# Designing a nanobody against a Lacal_2735 family protein

The target is a Lacal_2735 family protein from Gammaproteobacteria.

Target sequence: MNHTHSGYVRIATITLLSVLSMFSFLKSNPTQKLKKQHSMLLEQAMQAQRRGDIRTYSRLTAEAEEIYTKIKNLSSE

Starting nanobody, numbered sequentially rather than by an antibody scheme: QVQLQESGGGLVQPGGSLRLSCAASGDVFSIYIMGWYRQSPGKQRELVATISRDGRADHVYSVKGRFTISRENAKNAWYLQMNSLKPEDTGVYYCHALLSPRSMSWGQGTQVTVSS

Predicted starting complex, target first:
């Protein structure tokens, strides 16, 4: 039956693409979480500056710098 | 991307004045908040002042009344006017931009030395 043969080809194709996508995702996943943290810290820093909270602004930008350093280190490895 | 270049540092006596300049190039419209930081030998870099795109300025307590951050939109330049300088103000001064979308850029620093 050609239904069985067509189904196996589609299943195999989807499975291979899923494995390749997961492998690509795993290669980039360590930095994606850090990039989200970095963006959140900078957004919070902008809000702190808007309300004149210069101490919180200073802390959040320093934390974002640390996260940025981690991202750079992972990218260079 | 934004490139920042500081200038105006130097050697000055206590009680003296200096004006630091920060020139921005590249995607300067992305600059949301400009700040001045300083780093004394053996210490962590510390914030001195910030100014937002709409001109709202804030200064840390230790420099209030002596330092003033300002902006000159026509030149894409920011300034730190430093009056009544003290030996404890000695350090490398950096300008720093918080950019939209969310990233940061640092200048290379300019040395300020306050000594007798």
């Amino acid at each position: 039956m050609n239904h069985t043969h067509s189904g196996y080809v589609r299943i195999a194709t989807i499975t291979l693409l899923s494995v390749l996508s997961m492998f690509s995702f795993l290669k980039s996943n360590p930095t994606q979480k850090l990039k989200k943290q970095h963006s959140m810290l900078l957004e919070q820093a902008m809000q702190a500056q808007r309300r004149g909270d210069i101490r919180t602004y200073s802390r959040l930008t320093a934390e974002a710098e640390e996260i940025y350093t981690k991202i750079k280190n992972l990218s260079s490895e | 991307q934004v490139q920042l270049q500081e200038s105006g540092g130097g050697l000055v006596q206590p009680g003296g004045s200096l004006r630091l300049s920060c020139a921005a190039s590249g995607d300067v419209f992305s600059i949301y908040i400009m700040g001045w930081y300083r780093q004394s030998p053996g210490k962590q870099r510390e914030l001195v002042a910030t100014i937002s795109r709409d001109g709202r300025a804030d200064h840390v307590y230790s420099v209030k009344g002596r330092f003033t951050i300002s902006r000159e939109n026509a030149k894409n330049a920011w300034y730190l006017q430093m009056n009544s300088l003290k030996p404890e103000d000695t350090g490398v001064y950096y300008c720093h931009a918080l950019l939209s979308p969310r990233s940061m850029s640092w200048g290379q620093g300019t040395q300020v030395t306050v000594s007798s």

Every structure and binding outcome here comes from prediction, and none has been measured.

## Round 1: R102->K

The change R102->K, in the binder's CDR3, is predicted to be harmless, with no real gain either. The arginine lies against target S39, L42 and E43 and forms a salt bridge with E43. Lysine keeps the charge but only grazes target H38, S39 and L42, while binder M104 picks up contact with target T61. The salt bridge therefore seems dispensable. The starting sequence remains the working design.

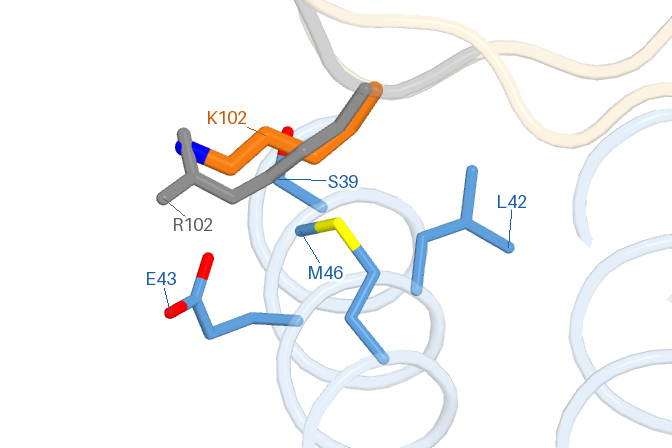
Binder R102->K beside target S39, L42, E43 and M46, with the old side chain in gray, the new one in orange and target residues in blue. Dashes in these pictures mark polar contacts in a single prediction; the description keeps to bonds found in a majority of the models.

## Round 2: H96->D

H96->D, at the base of CDR3, is expected to hurt badly. The histidine only brushes target Y57, yet with aspartate there the nanobody cannot be placed reliably on the target. So light a contact does not explain the loss. Perhaps the histidine supports the loop, or a negative charge is costly in a partly buried spot. H96 stays.

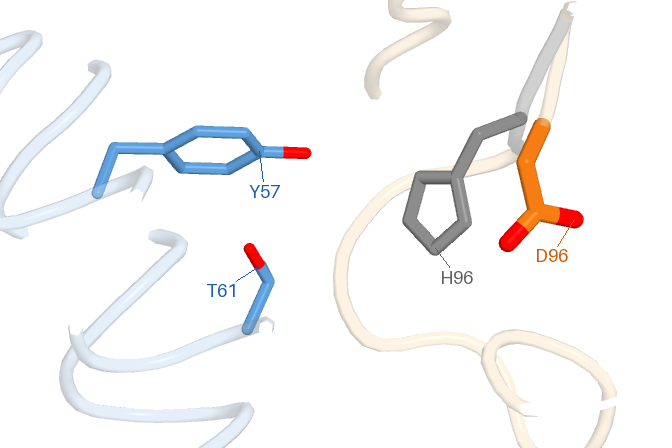
Binder H96->D, overlaid on the earlier design's pose, near target Y57 and T61.

## Round 3: T50->G

In CDR2, T50->G is predicted to be very harmful. The threonine rests against target Y57, and the glycine variant has no dependable binding mode. Glycine removes the side chain and loosens the backbone, so it may leave a gap beside the aromatic ring or unsettle the start of the loop. The change is dropped.

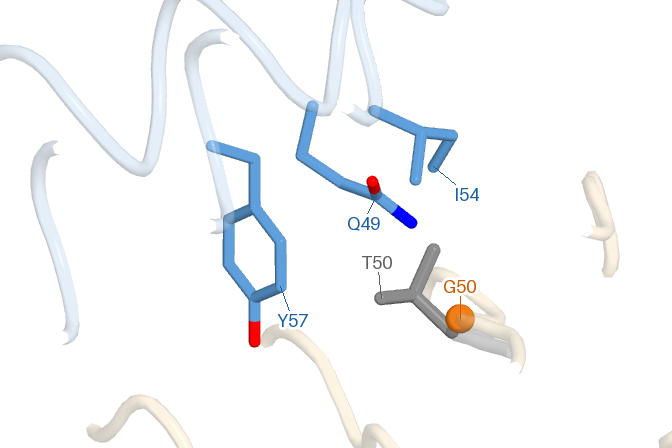
Binder T50->G with target Q49, I54 and Y57.

## Round 4: S52->L

S52->L, also in CDR2, is expected to hurt a great deal. The serine hardly reaches target Q49, whereas leucine packs against it. Binder T50 and D58 also gain hydrogen bonds to that glutamine, and D58 settles against target I54. These added contacts do not account for the result. One possibility is that the loop needs a small or polar residue here to hold its shape. Serine is kept.

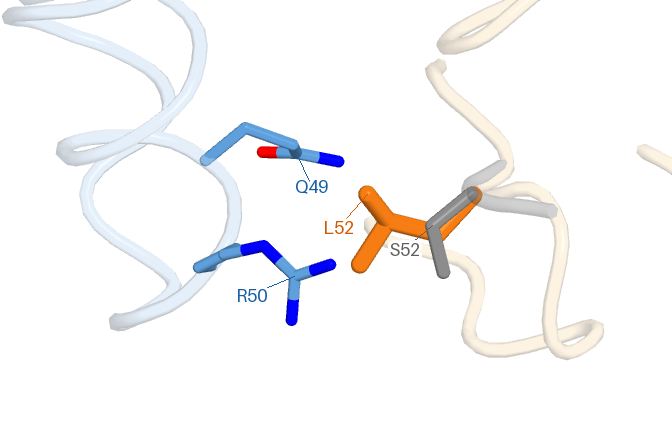
Binder S52->L next to target Q49 and R50.

## Round 5: S52->I/R102->T

Together, S52->I/R102->T are predicted to be strongly harmful. Like leucine, isoleucine presses on target Q49, and binder T50 and D58 again gain contacts with target Q49 and I54, respectively. In CDR3, threonine still meets target L42 and E43 but gives up the salt bridge and the packing against target S39.

Neither change is isolated, although the resemblance to round 4 suggests that a bulky hydrophobic side chain suits binder position 52 poorly. Both are discarded.

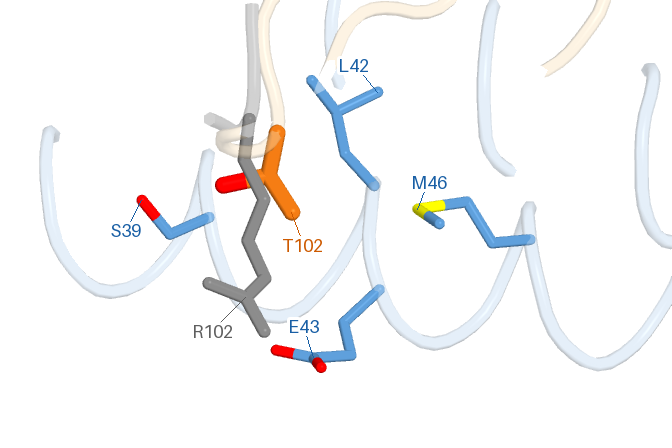
Binder R102->T beside target S39, L42, E43 and M46.

## Round 6: D54->E/D58->N

The CDR2 pair D54->E/D58->N is predicted to be helpful. Binder position 54 makes no lasting target contact with either acid. At binder position 58, aspartate only skims target Q49, G52 and I54, while asparagine hydrogen-bonds to Q49 and fits against G52 and I54. Binder T50 also gains a hydrogen bond to target Q49, though framework W106 loses its packing against target E65.

An amide can both donate and accept hydrogen bonds and is easier to bury than a carboxylate, which may suit a site between a glutamine and an isoleucine. That points toward N58, but the changes are not tested separately. Both enter the working design.

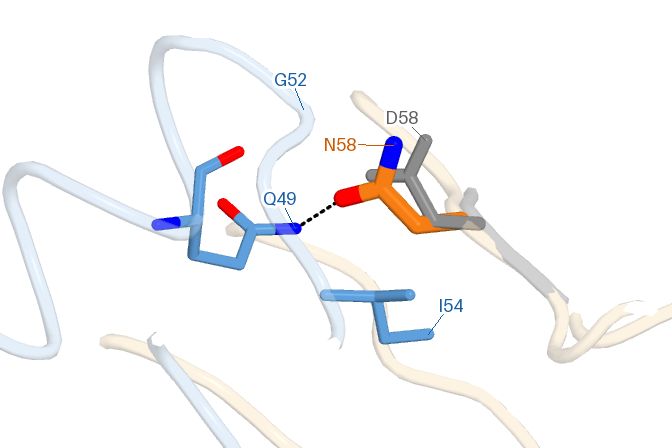
Binder D58->N among target Q49, G52 and I54.

## Round 7: Y32->I/I33->L

Y32->I/I33->L, in CDR1, is expected to hurt severely. Both original residues lean on target M46, and binder I33 also reaches target Q49 and Y57. The variant yields no trustworthy complex. Since both replacements are hydrophobic, the trouble may be shape: leucine branches farther from the backbone than isoleucine, and isoleucine cannot mimic a flat ring. Either could be responsible, and neither is kept.

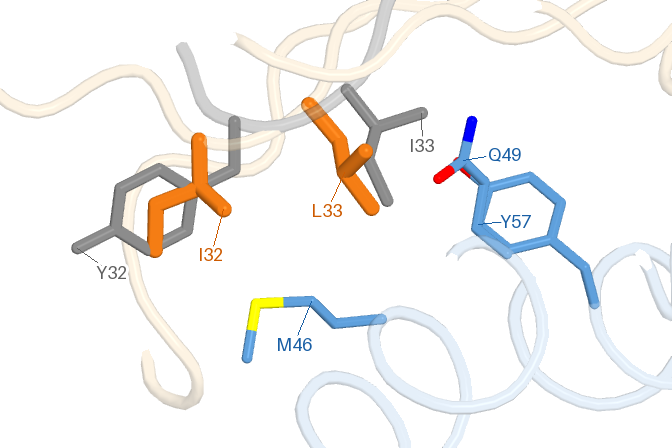
Binder Y32->I/I33->L facing target M46, Q49 and Y57.

## Round 8: I33->G/T50->I

The combination I33->G/T50->I is predicted to be harmful. Glycine gives up the packing of binder I33 against target M46, Q49 and Y57, leaving only a faint touch on Q49. Isoleucine at binder position 50 spreads across target Q49, G52, I54 and Y57, but lacks threonine's hydrogen bond to Q49.

The surroundings rearrange too. Target Q49 gains hydrogen bonds to the backbone of binder M34 and I51 and loses those to binder R56 and N58. The glutamine may be shifting into the space I33 vacates, apparently a poor trade. The working design is unchanged.

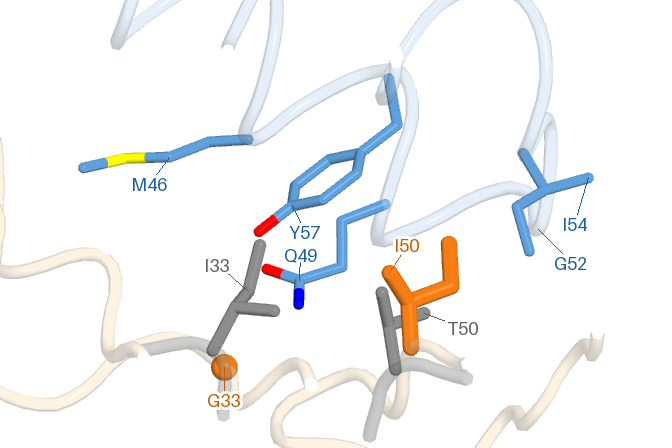
Binder I33->G/T50->I with target M46, Q49, G52, I54 and Y57.

## Round 9: Y32->D/R56->K

Y32->D/R56->K, spanning CDR1 and CDR2, is expected to help. Aspartate preserves the tyrosine's contact with target M46 and adds a salt bridge to target R50. Lysine does what the arginine did, lying against target R50 while its backbone hydrogen-bonds to target Q49.

Binder E54, carried over from round 6, now forms its own salt bridge with target R50, and binder S52 packs against the same residue. The hydrogen bond from binder N58 moves to the backbone of target Q49. Surrounding the target arginine with negative charge is a plausible source of the gain, though neither change can be credited alone. Both are carried forward.

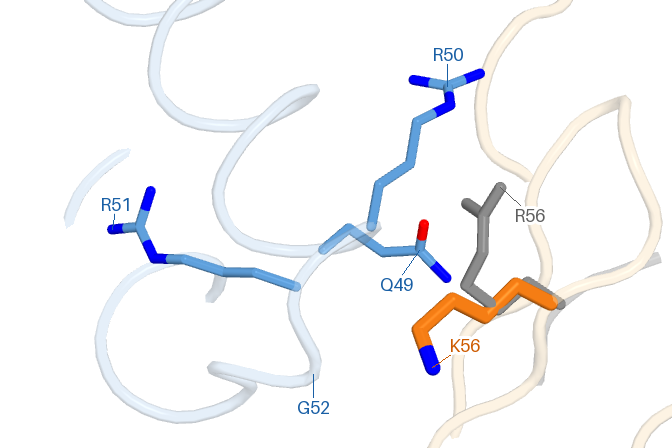
Binder R56->K alongside target Q49, R50, R51 and G52.

## Round 10: I33->G/R102->G

Making I33->G/R102->G is predicted to be very harmful. Binder position 33 again loses its hold on target M46, Q49 and Y57. Binder R102, which in the working design now hydrogen-bonds to target S39, becomes a glycine with only glancing contact there.

As in round 8, target Q49 turns to the backbone of binder M34 and I51, this time losing its hydrogen bonds with binder T50 and K56. The salt bridge from binder E54 to target R50 also goes. The repeat suggests that I33 helps organize this patch, although it is never changed alone. The pair is rejected.

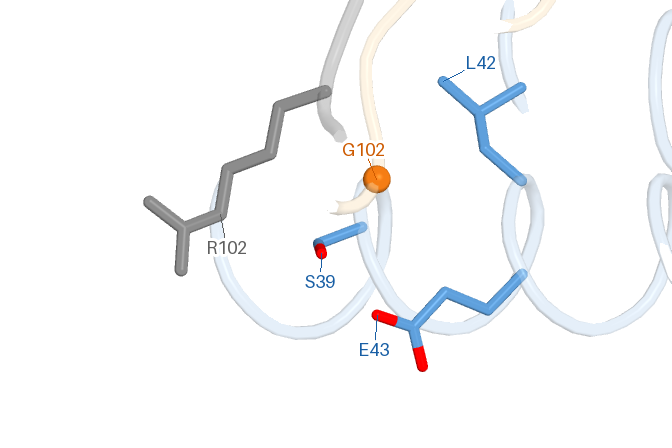
Binder R102->G near target S39, L42 and E43.

## Round 11: T50->K/R102->Q

T50->K/R102->Q is expected to hurt greatly. Binder T50 hydrogen-bonds to target Q49 and sits against target Y57, while binder R102 bonds to target S39. With both replaced, no convincing bound arrangement emerges. A long, charged lysine probably fits poorly in the threonine's niche, but a contribution from the glutamine cannot be excluded. Neither change is adopted.

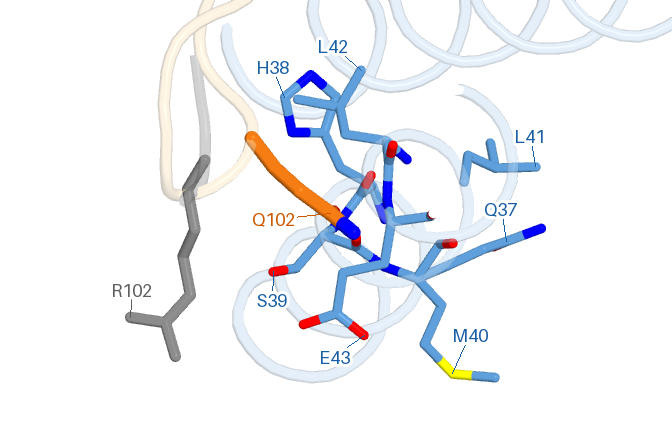
Binder R102->Q, superimposed on the earlier design's pose, along the target stretch from Q37 to E43.

## Round 12: K56->R/M104->R

The pair K56->R/M104->R is predicted to be highly harmful. Binder K56 contacts target Q49 and R50, and M104 in CDR3 lies across target L42, A64 and E65. The variant's position on the target is too uncertain to read new contacts from.

Arginine at binder position 56 is tolerated in earlier designs, so suspicion falls on position 104. Even with target E65 nearby, a charged group may be unwelcome against the leucine and alanine. K56 and M104 both stay.

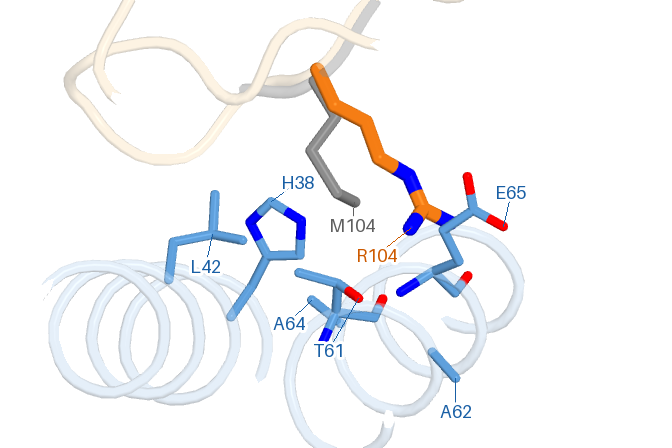
Binder M104->R, placed on the earlier design's pose, with target H38, L42, T61, A64 and E65.

## Round 13: S103->G

In CDR3, S103->G is predicted to be helpful. The serine has only marginal contact with target L42, whereas the glycine backbone hydrogen-bonds to target H38. The backbone of binder P101 gains a hydrogen bond to target S39, and binder R102 moves against target K35 despite their like charges.

The binder's framework gives something up: Y37 loses its hydrogen bond to target T61, and L47 loses its packing against target I54 and S58. Because this is a single change, the net gain belongs to the glycine, which probably lets the loop bend closer to the target helix. G103 joins the working design.

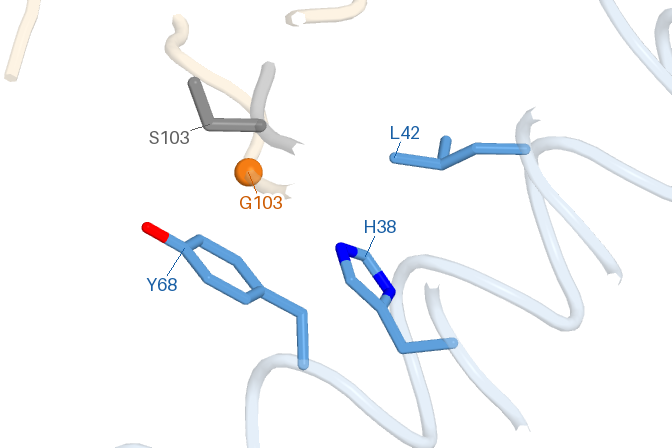
Binder S103->G beside target H38, L42 and Y68.

## Round 14: R53->D

Reversing a CDR2 charge with R53->D is expected to hurt badly. The arginine scarcely meets target R50, and the aspartate variant cannot be positioned with any certainty. The contacts offer little explanation. With binder D32 and E54 already engaging target R50, another acid might repel its neighbors, or R53 may help stabilize the loop. The arginine is retained.

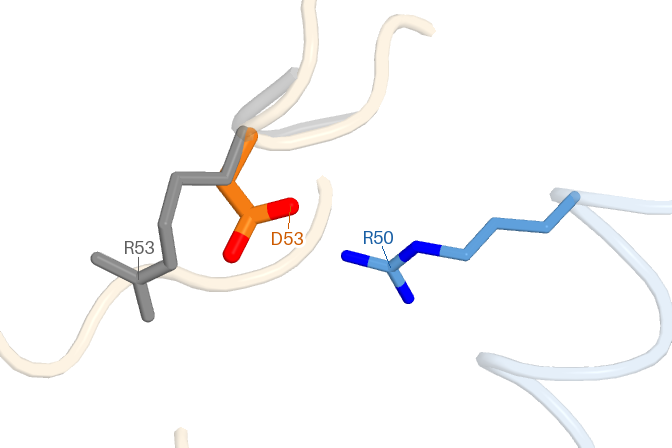
Binder R53->D, overlaid on the earlier design's pose, near target R50.

## Round 15: R102->S/G103->D

R102->S/G103->D is predicted to be severely harmful. Binder R102 rests against target K35 and H38, and the G103 backbone bonds to that histidine. Serine would remove the like-charge pairing with target K35, yet the variant has no reliable bound structure. Losing glycine's flexibility would fit round 13, though the lost arginine packing or the new negative charge could also matter. Both changes are set aside.

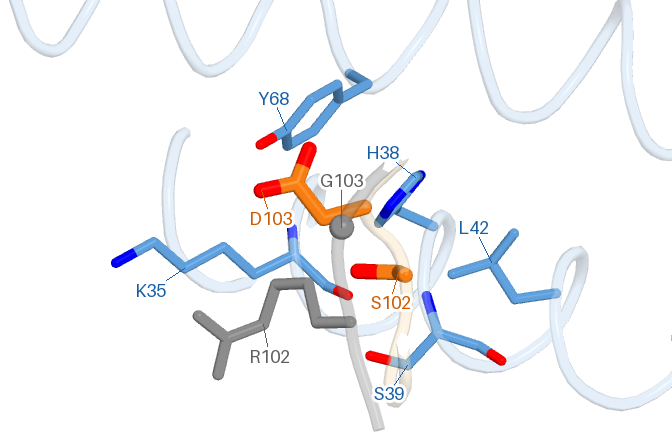
Binder R102->S/G103->D, laid over the earlier design's pose, with target K35, H38, S39, L42 and Y68.

## Round 16: L98->F/P101->T

The CDR3 changes L98->F/P101->T are expected to hurt a great deal. Phenylalanine keeps the leucine's contacts with target L42, M46 and Y57 and adds target A45. Threonine loses the proline's backbone hydrogen bond to target S39 and only skirts that helix. Binder R102 comes away from target K35 and H38, while binder L47 regains target S58.

The larger ring may push the loop outward, or the loop may need proline's rigidity. This round cannot distinguish the two, and neither change is kept.

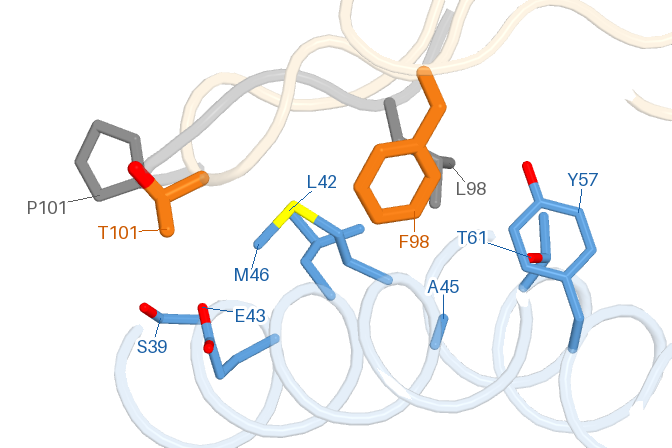
Binder L98->F/P101->T with target S39, L42, E43, A45, M46 and Y57.

## Round 17: G103->H/M104->G

G103->H/M104->G is predicted to be very harmful. In the working design, binder G103 bonds through its backbone to target H38, and M104 nestles among target H38, L42, T61, A64, E65 and Y68. The variant gives no credible complex. It adds bulk where the loop seems to favor glycine and removes a side chain that spans two target helices, and either might be enough. The working design stays as it is.

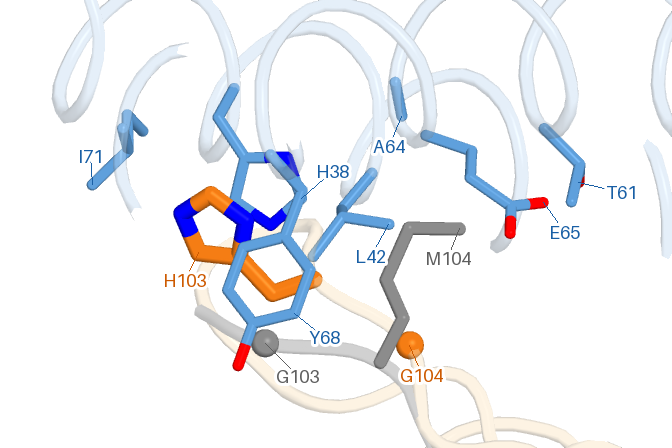
Binder G103->H/M104->G, set on the earlier design's pose, among target H38, L42, T61, A64, E65 and Y68.

## The resulting design and what the target wants

The best design overall comes from round 13. It carries Y32->D/D54->E/R56->K/D58->N/S103->G and is predicted to bind far better than the starting nanobody, with a confidently modelled interface.

Final sequence: QVQLQESGGGLVQPGGSLRLSCAASGDVFSIDIMGWYRQSPGKQRELVATISREGKANHVYSVKGRFTISRENAKNAWYLQMNSLKPEDTGVYYCHALLSPRGMSWGQGTQVTVSS

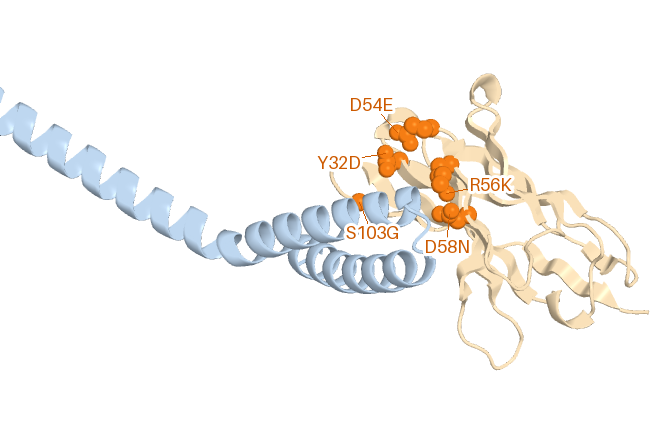
The whole final complex, with the target in pale blue, the binder in pale orange and side chains that differ from the start as orange spheres.

The predictions favor a core of medium-sized hydrophobic side chains. Binder I33 and L98 cover target M46 and Y57, and binder M104 fills the space between target L42 and the helix bearing T61 to Y68. From the framework, L47 meets target Y57, and W106 hydrogen-bonds to and packs against target E65.

Beside that core, they favor neutral hydrogen-bonding partners for target Q49, supplied by binder T50, N58 and the backbone of K56. Target R50 is matched by acids at binder positions 32 and 54, with a small serine at 52. In CDR3, proline at 101 and glycine at 103 present the backbone to target S39 and H38, while position 102 accepts lysine as well as arginine, at least in the starting design.

The predictions argue against glycine at binder position 50, bulky hydrophobic residues at 52, and aspartate at 53 or 96, even though the original residues at those last two positions hardly touch the target. With less certainty, because the evidence comes from paired changes, they also discourage replacing binder I33 or M104, enlarging T50 or L98, and giving up P101. Extra contacts alone do not make a better predicted binder here, so favor changes that preserve the core packing and the fit of the loops.